The target is a DUF6318 domain-containing protein from Actinomycetaceae: MSEDSVAGAIAAGQYLFTLLDYATITGDIAPLSPLAGEQCDWCQHQIAKREETDFRPRQATVFSFSDARGRWNDPIAAYTVQFSVSHPPNPVMNRKGAEKTDRAEEFFVTMRIFRSGSNWIVDAVGMNDDILDGGV

The starting design is an 86-residue minibinder: MKNLTLEEFMMLLLDYNVNGKEPSESERKEIKELLKEYGQSFQHDKEKFKEVIKEVRKKAKEKGISEEDVDFVVFLFLIYSNSYRF

A model of the two together, with the target as the first chain:
Amino acid sequence: MSEDSVAGAIAAGQYLFTLLDYATITGDIAPLSPLAGEQCDWCQHQIAKREETDFRPRQATVFSFSDARGRWNDPIAAYTVQFSVSHPPNPVMNRKGAEKTDRAEEFFVTMRIFRSGSNWIVDAVGMNDDILDGGV
Amino acid sequence: MKNLTLEEFMMLLLDYNVNGKEPSESERKEIKELLKEYGQSFQHDKEKFKEVIKEVRKKAKEKGISEEDVDFVVFLFLIYSNSYRF
């Protein structure tokens, strides 16, 4: 993650999800803020959601990552990173508005990530259930 | 690049990535603006985008451009999805 390389960009993107899970469990978004770029609407939405006064921390979502790919994209002067994220079935807490769900999910994450000084910045995140019919 | 069709824009992006061209800072700003505009419309016109991507893949294959190179151009548009999944 510390290297300005494709591997470092992939690690930074996956680390964002690790920090998101930490924030979900603890309510502490401070570790997310340096990594989450101000232009990353997805990132800022996740932070704002967890800063709401009625946000209730929940059980850990154990994220698993697979099939990571990355490349420097000259047109945007940033790395594009793509990987699959999955999690096991989550127990549903007895919450107002919460629904009981017991299903595993897998989805595709696409990120724009660049290095600014010694820091990684996630500039954009997109999520899909598949990549345009699973065969981009 | 302001008058390009989506297909022409994708082929231009491929050219930058495959041939190692360095866009000017001005060109990069224009590219990012167009990506945002097309990426936002992607949510409402997924089938049109799928058709254009198929044409881009066909043309890329004719030019010997790898499927992975095309994948990374397509990915530039996917990051504007408004799915906030949790």

The site spans a target sheet carrying R69, R71, T80, T110 and M127, with loops on either side and a helix bearing W42. The binder lays helix 4 across the sheet, surrounds target P75 with helices 1 and 2, and extends its tail toward target W42. All structures here are models, so every effect on binding is a prediction rather than a measurement. Each design is compared with the parent sequence, meaning the best one so far.

What does D71->G do in binder helix 4? It is predicted to be very harmful. The aspartate forms a salt bridge with target R69, and with glycine the complex cannot be modeled reliably. Losing the charge pair and loosening the helix are both plausible causes.

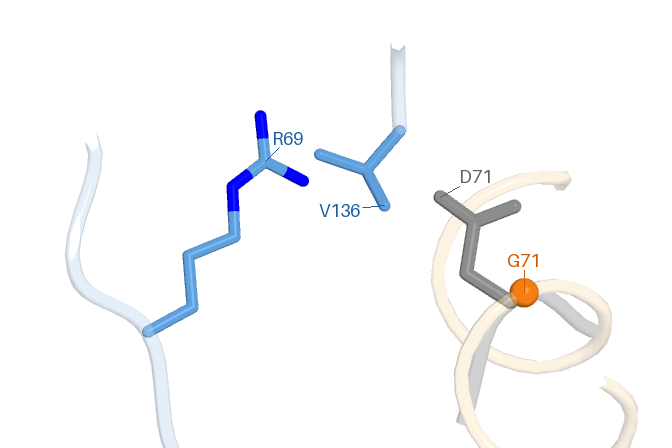
D71->G near target R69 and V136, with the old side chain gray, the new one orange and target residues blue. The close-ups each come from a single predicted structure, whose polar contacts are dashed; the discussion ignores those that don't recur across predictions.

How does F72->L fare, one position along? It is computed to be unfavorable. The phenylalanine covers target R69, G70, R71 and T80 and makes a backbone hydrogen bond to N73, while leucine keeps only R71. Binder E68 also loses its salt bridge to that arginine, though these losses need not mean that a ring is essential.

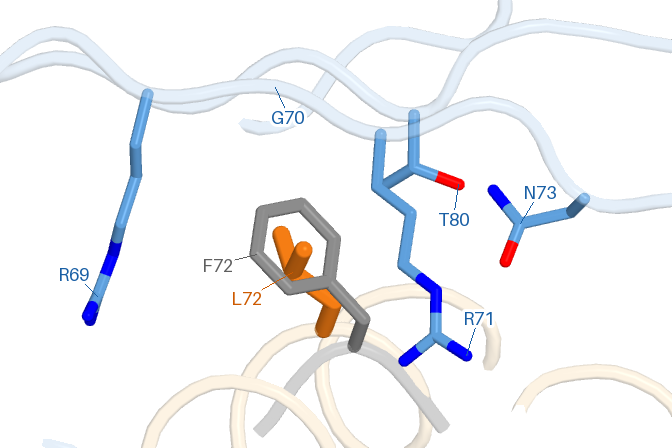
F72->L beside target R69, G70, R71, N73 and T80.

And the same exchange a turn later, F75->L? It is predicted to be harmless, with no gain either. Leucine gives up target R69 and I131 but still rests against T80, Q82 and T110, suggesting that an aliphatic side chain can cover enough of this patch.

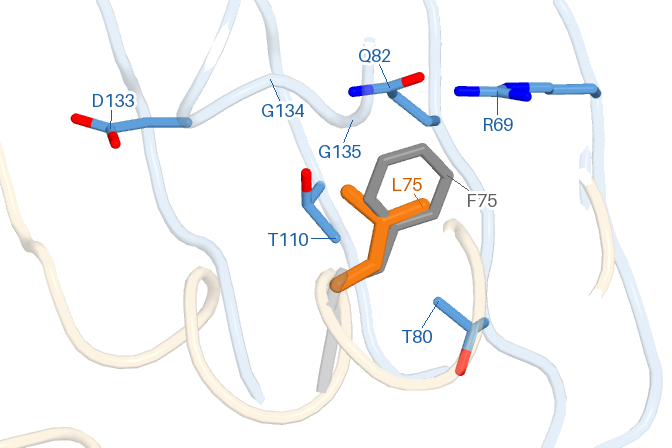
F75->L with target R69, T80, Q82 and T110.

What follows from L35->F/F75->Y? The pair is computed to be strongly unfavorable. In helix 2, F35 meets target I76, which leucine only grazed. Y75 hydrogen-bonds to target Q82 and reaches F108 and V136, but leaves T80 and T110. That departure may matter, although either substitution could be responsible.

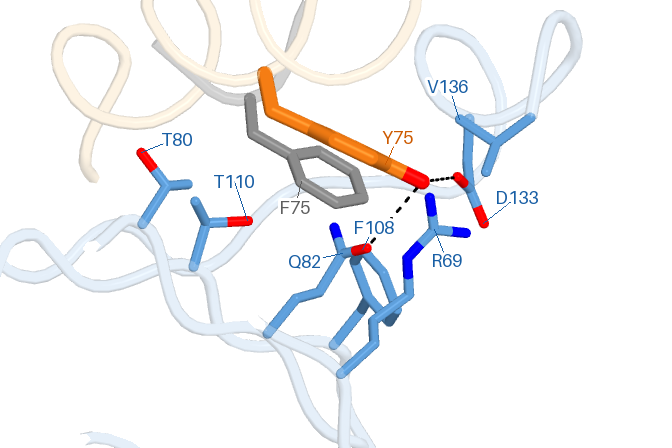
F75->Y among target T80, Q82, F108, T110 and V136.

Does S81->A matter, just past helix 4? It is predicted to be helpful, and this design becomes the parent sequence. Serine and alanine both merely brush target G126, M127 and N128, so local contacts do not explain the gain. Elsewhere, binder K50 acquires a salt bridge to target D130.

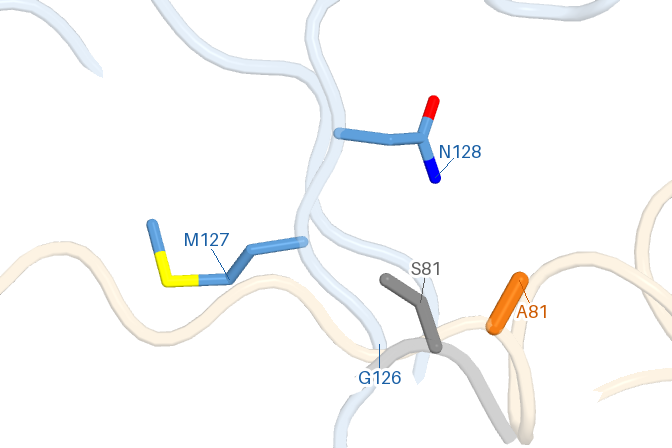
S81->A next to target G126, M127 and N128.

What comes of F49->L/F75->V/F86->Y? The combination is computed to be highly unfavorable. In helix 3, L49 lets go of target L132. V75 retains target T80, Q82 and T110 without R69 or V136, and the terminal Y86 keeps most of its neighbors but loses target F17. Thinner nonpolar contact in several places may add up.

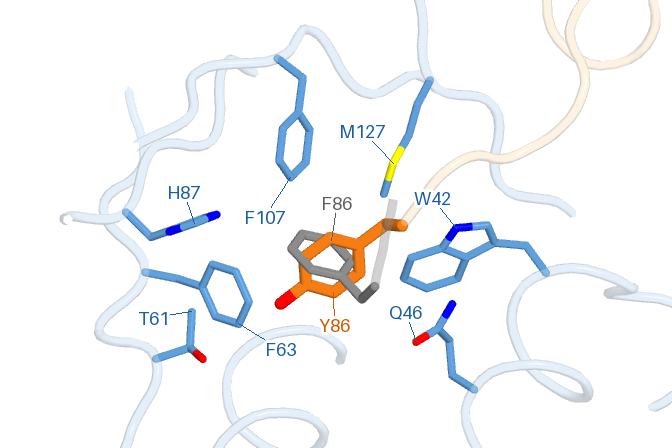
F86->Y with target W42, F63, F107 and M127.

How about L13->F/D69->E, in helices 1 and 4? Together they are predicted to be very harmful. Position 13 still touches target P75, and position 69 still pairs with target R71, so their own contacts offer no explanation. The larger side chains may disturb the fit, as binder F72 loses its backbone hydrogen bond to target N73.

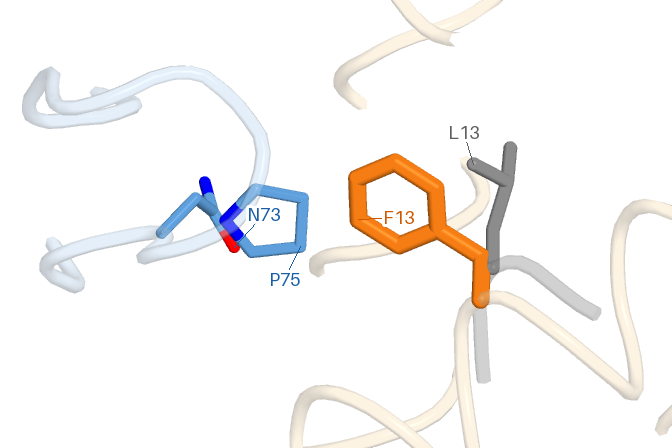
L13->F near target N73 and P75.

What is the effect of L76->M/I79->A/N82->T? It is computed to be favorable, and all three pass into the parent sequence. M76 keeps target N73 and I76 but releases P75. A79 gives up target R112 and A124, stays against T110 and M111, and adds a backbone hydrogen bond with V125 to the one with G126. T82 settles against target W42, which asparagine only skimmed. A small residue at 79 may ease backbone pairing, but its share of the gain is not isolated.

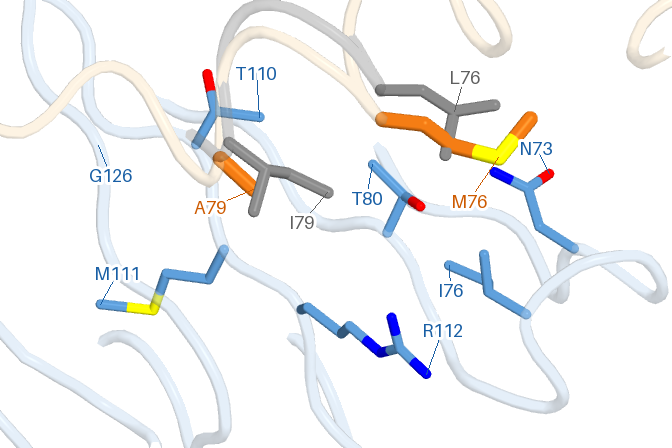
I79->A and L76->M with target N73, I76, T110, M111, R112 and G126.

Does Y16->R/F86->V change the picture? The pair is computed to be neutral and is not kept. In helix 1, arginine takes over tyrosine's contact with target P75. V86 reaches fewer target residues than phenylalanine but holds W42, F63 and M127, which may be enough nonpolar contact for the tail.

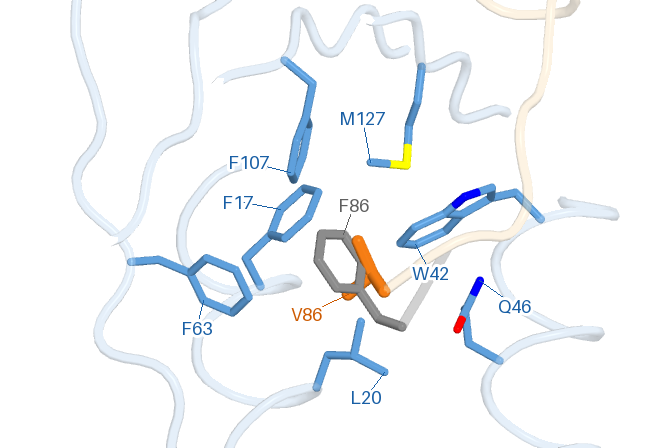
F86->V among target L20, W42, F63, F107 and M127.

What happens with E68->K/F86->S? The design is predicted to be severely harmful to binding, and no dependable complex emerges. In the parent sequence, E68 pairs with target R71, and F86 lies among target L20, W42, F63 and F107. Lysine would bring like charges together and serine would leave a hydrophobic patch bare, so either could be at fault.

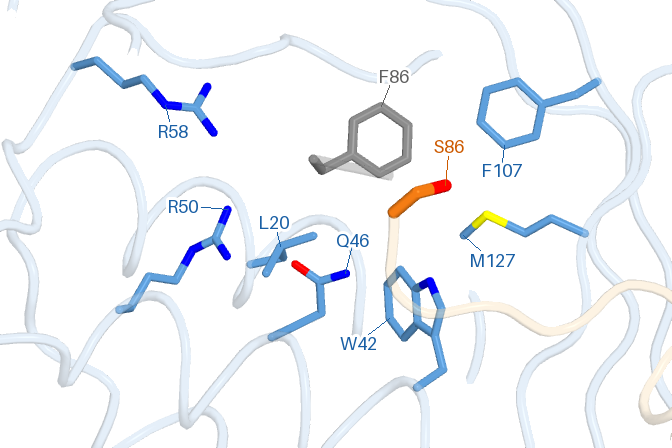
F86->S laid onto the parent sequence's pose, near target L20, W42, F107 and M127.

Where does F72->E/M76->V/Y84->F lead? The result is computed to be strongly unfavorable. E72 gains a salt bridge to target R69 and hydrogen-bonds to N73, but leaves G70 and T80. V76 keeps target N73 and I76, and F84 keeps target W42 and H45. The new charge pair may not repay the cost of shielding a carboxylate from water, though the other substitutions could contribute.

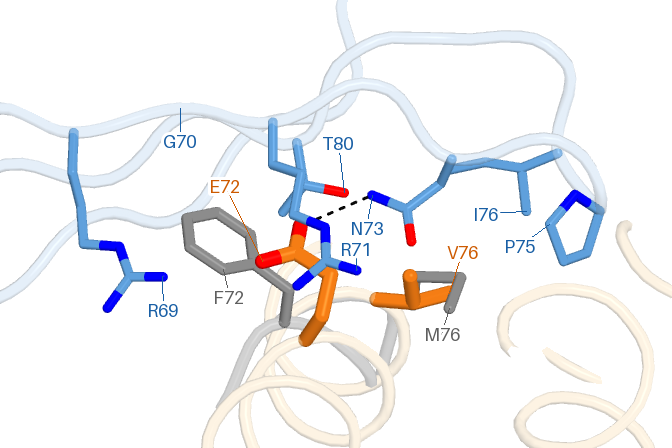
F72->E and M76->V with target R69, R71, N73, I76 and T80.

What does A79->R do by itself? It is predicted to be very harmful. Arginine loses alanine's contact with target T110 and M111 and its backbone bonds to V125 and G126. Binder A81 also loses a backbone bond to target M127. A long, charged side chain probably cannot fit where the two main chains come so close.

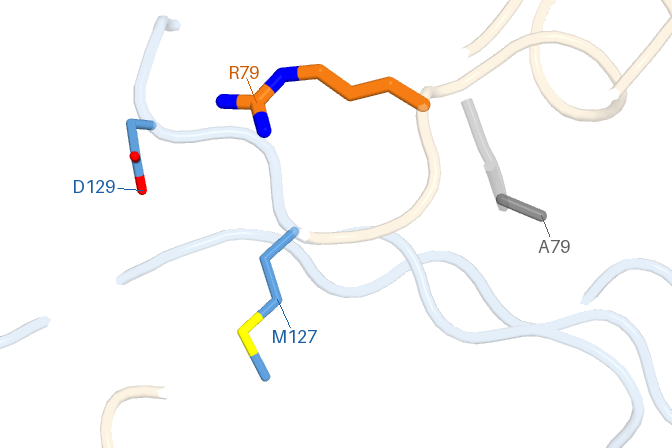
A79->R near target M127 and D129, with the old binder laid onto the new pose.

How does P23->M/L78->F/A79->L turn out? It is computed to be highly unfavorable, and the binder shifts on the target. In the loop after helix 1, M23 abandons target P75, as do binder Y16 and N17. F78 trades target T110 for L132, while L79 adds contact with target A124 but lacks alanine's backbone bonds. Added bulk on helix 4 or loss of the rigid proline could drive the shift.

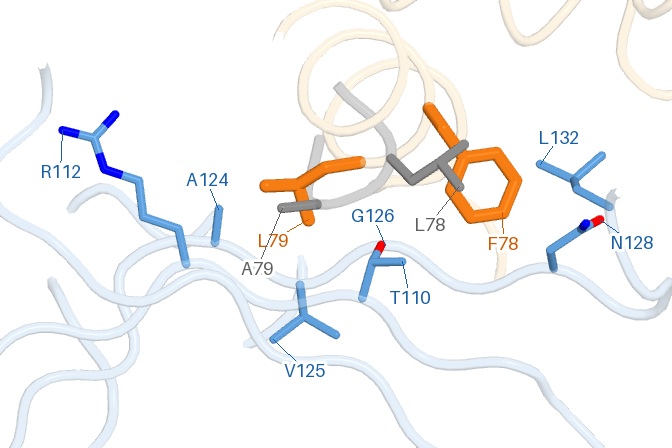
A79->L and L78->F with target T110, A124, V125, G126 and L132.

What about D69->W/V74->I/F75->Q, all in helix 4? These are predicted to be very harmful together. W69 lies against target R71 without the former salt bridge, and I74 moves from target V136 to L132. Q75 hydrogen-bonds to target Q82 but leaves R69, T80 and T110, and binder D71 loses its salt bridge to target R69. As with Y75, a bond to Q82 accompanies a poorer prediction, though neither case isolates it.

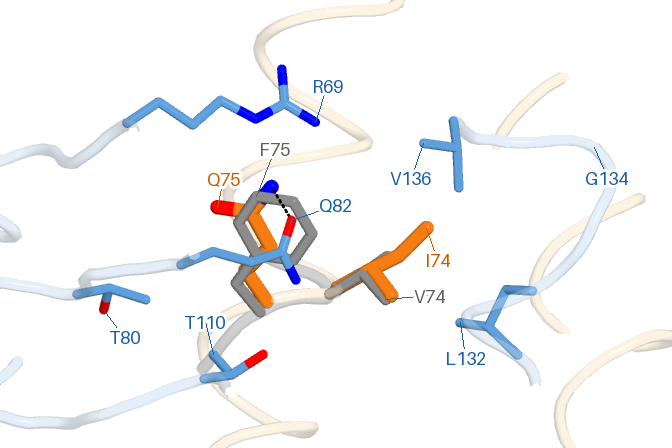
F75->Q and V74->I near target R69, T80, Q82, T110, L132 and V136.

How does F72->V compare with the parent sequence? It is predicted to be harmless, without improving on it. Of the ring's contacts, valine retains only target R71, just as leucine did at a cost in an earlier background. The contacts do not explain that difference, but the ring appears dispensable here.

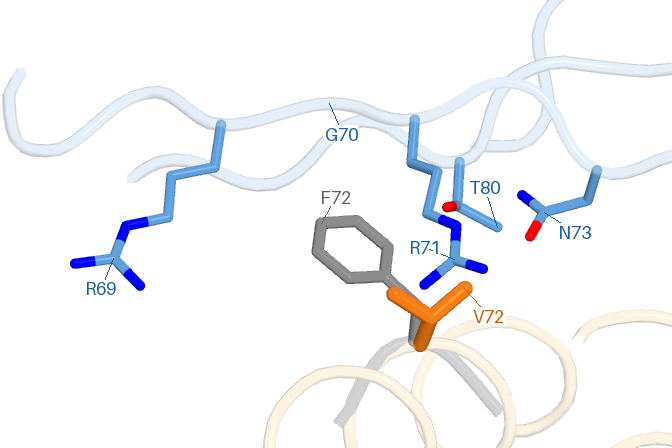
F72->V beside target R69, G70, R71, N73 and T80.

What results from A81->W/S83->D in the tail? The pair is computed to be favorable and enters the parent sequence. W81 preserves the backbone bond with target M127 and spreads over N128 and L132. D83 preserves serine's backbone hydrogen bond to target W42 and adds contact with M127. Helix 3 also gains contacts with target L132 and D133. Broader coverage of this loop is a plausible reason, with the credit unresolved between the substitutions.

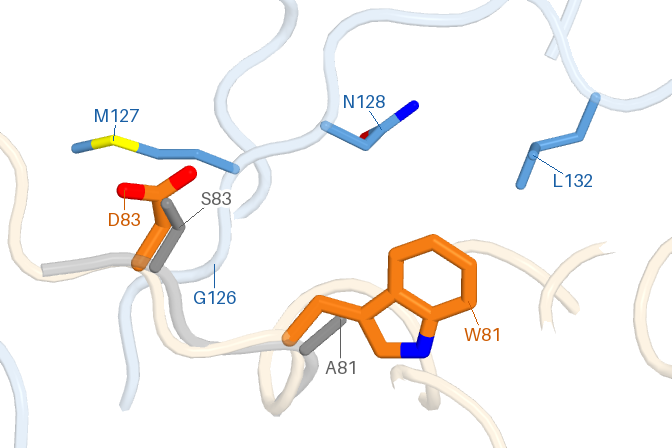
A81->W and S83->D with target G126, M127, N128 and L132.

Does N17->E/F75->L/Y80->N make a difference? It is computed to be neutral, so the parent sequence stays. E17 remains on target P75 and adds a hydrogen bond to N73. L75 holds target Q82, T110 and V136 but drops R69 and T80, and N80 loses tyrosine's hydrogen bond to target R112. The gains and losses may cancel, or each may be small.

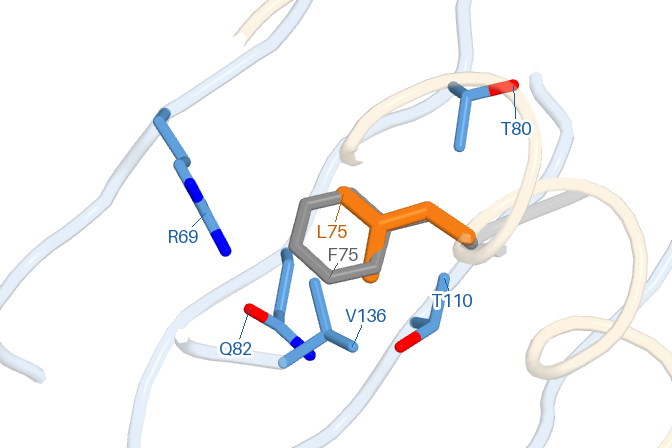
F75->L with target R69, T80, Q82, T110 and V136.

What is the outcome of A79->N/Y84->S? The pair is predicted to be harmful. N79 makes hydrogen bonds to target T110 and the M111 backbone but loses alanine's bond with G126. S84 no longer reaches target W42 or H45, where tyrosine lay. The new polar contacts seem not to offset the lost backbone bond and aromatic contact.

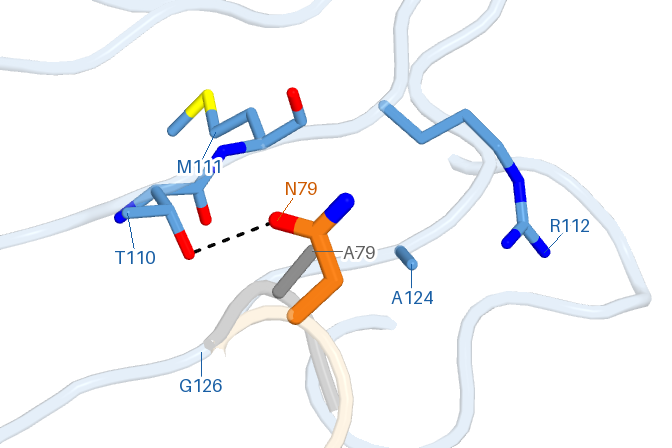
A79->N among target T110, M111, R112, A124 and G126.

How does Y16->R/I31->V/E68->Q fare? It is predicted to be harmless but no better, and is not carried forward. R16 drifts to the fringe of target P75, while V31 in helix 2 stays against it. Q68 gives up the salt bridge to target R71, and binder N17 now hydrogen-bonds to that arginine, perhaps compensating.

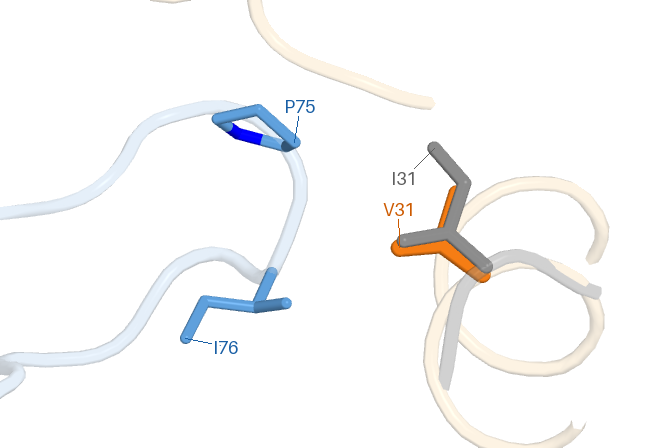
I31->V next to target P75 and I76.

The best design overall carries L76->M/I79->A/S81->W/N82->T/S83->D. It has a confidently modeled interface and is predicted to bind far better than the starting design.

Its sequence is: MKNLTLEEFMMLLLDYNVNGKEPSESERKEIKELLKEYGQSFQHDKEKFKEVIKEVRKKAKEKGISEEDVDFVVFMFLAYWTDYRF

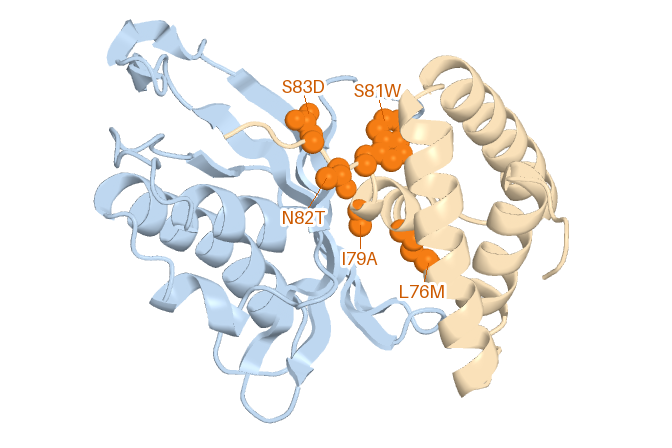
The final complex, with the target pale blue, the binder pale orange and side chains that differ from the start as orange spheres.

The predictions favor a binder whose helix 4 and tail carry the interface, while helices 1 and 2 stay around target P75. Facing target R69 and R71, they favor aspartate at binder positions 71 and 69, whereas the charge at 68 appears less important. Position 72 accepts phenylalanine or valine, and position 75 accepts phenylalanine or leucine over target Q82 and T110. Alanine at 79 belongs to the best designs, probably because it leaves room for backbone pairing with target G126 and M127.

In the tail, the models favor W81 together with D83 along target M127, N128 and L132, an aromatic residue at 84 against target W42 and H45, and a hydrophobic residue at 86 near target F63. The clearest things to avoid are glycine at 71 and arginine at 79, with leucine at 72 a lesser risk. Designs with several substitutions also argue, less directly, against lysine at 68 and against trading nonpolar contact at 72, 75, 84 or 86 for polar groups, even when those groups make new bonds.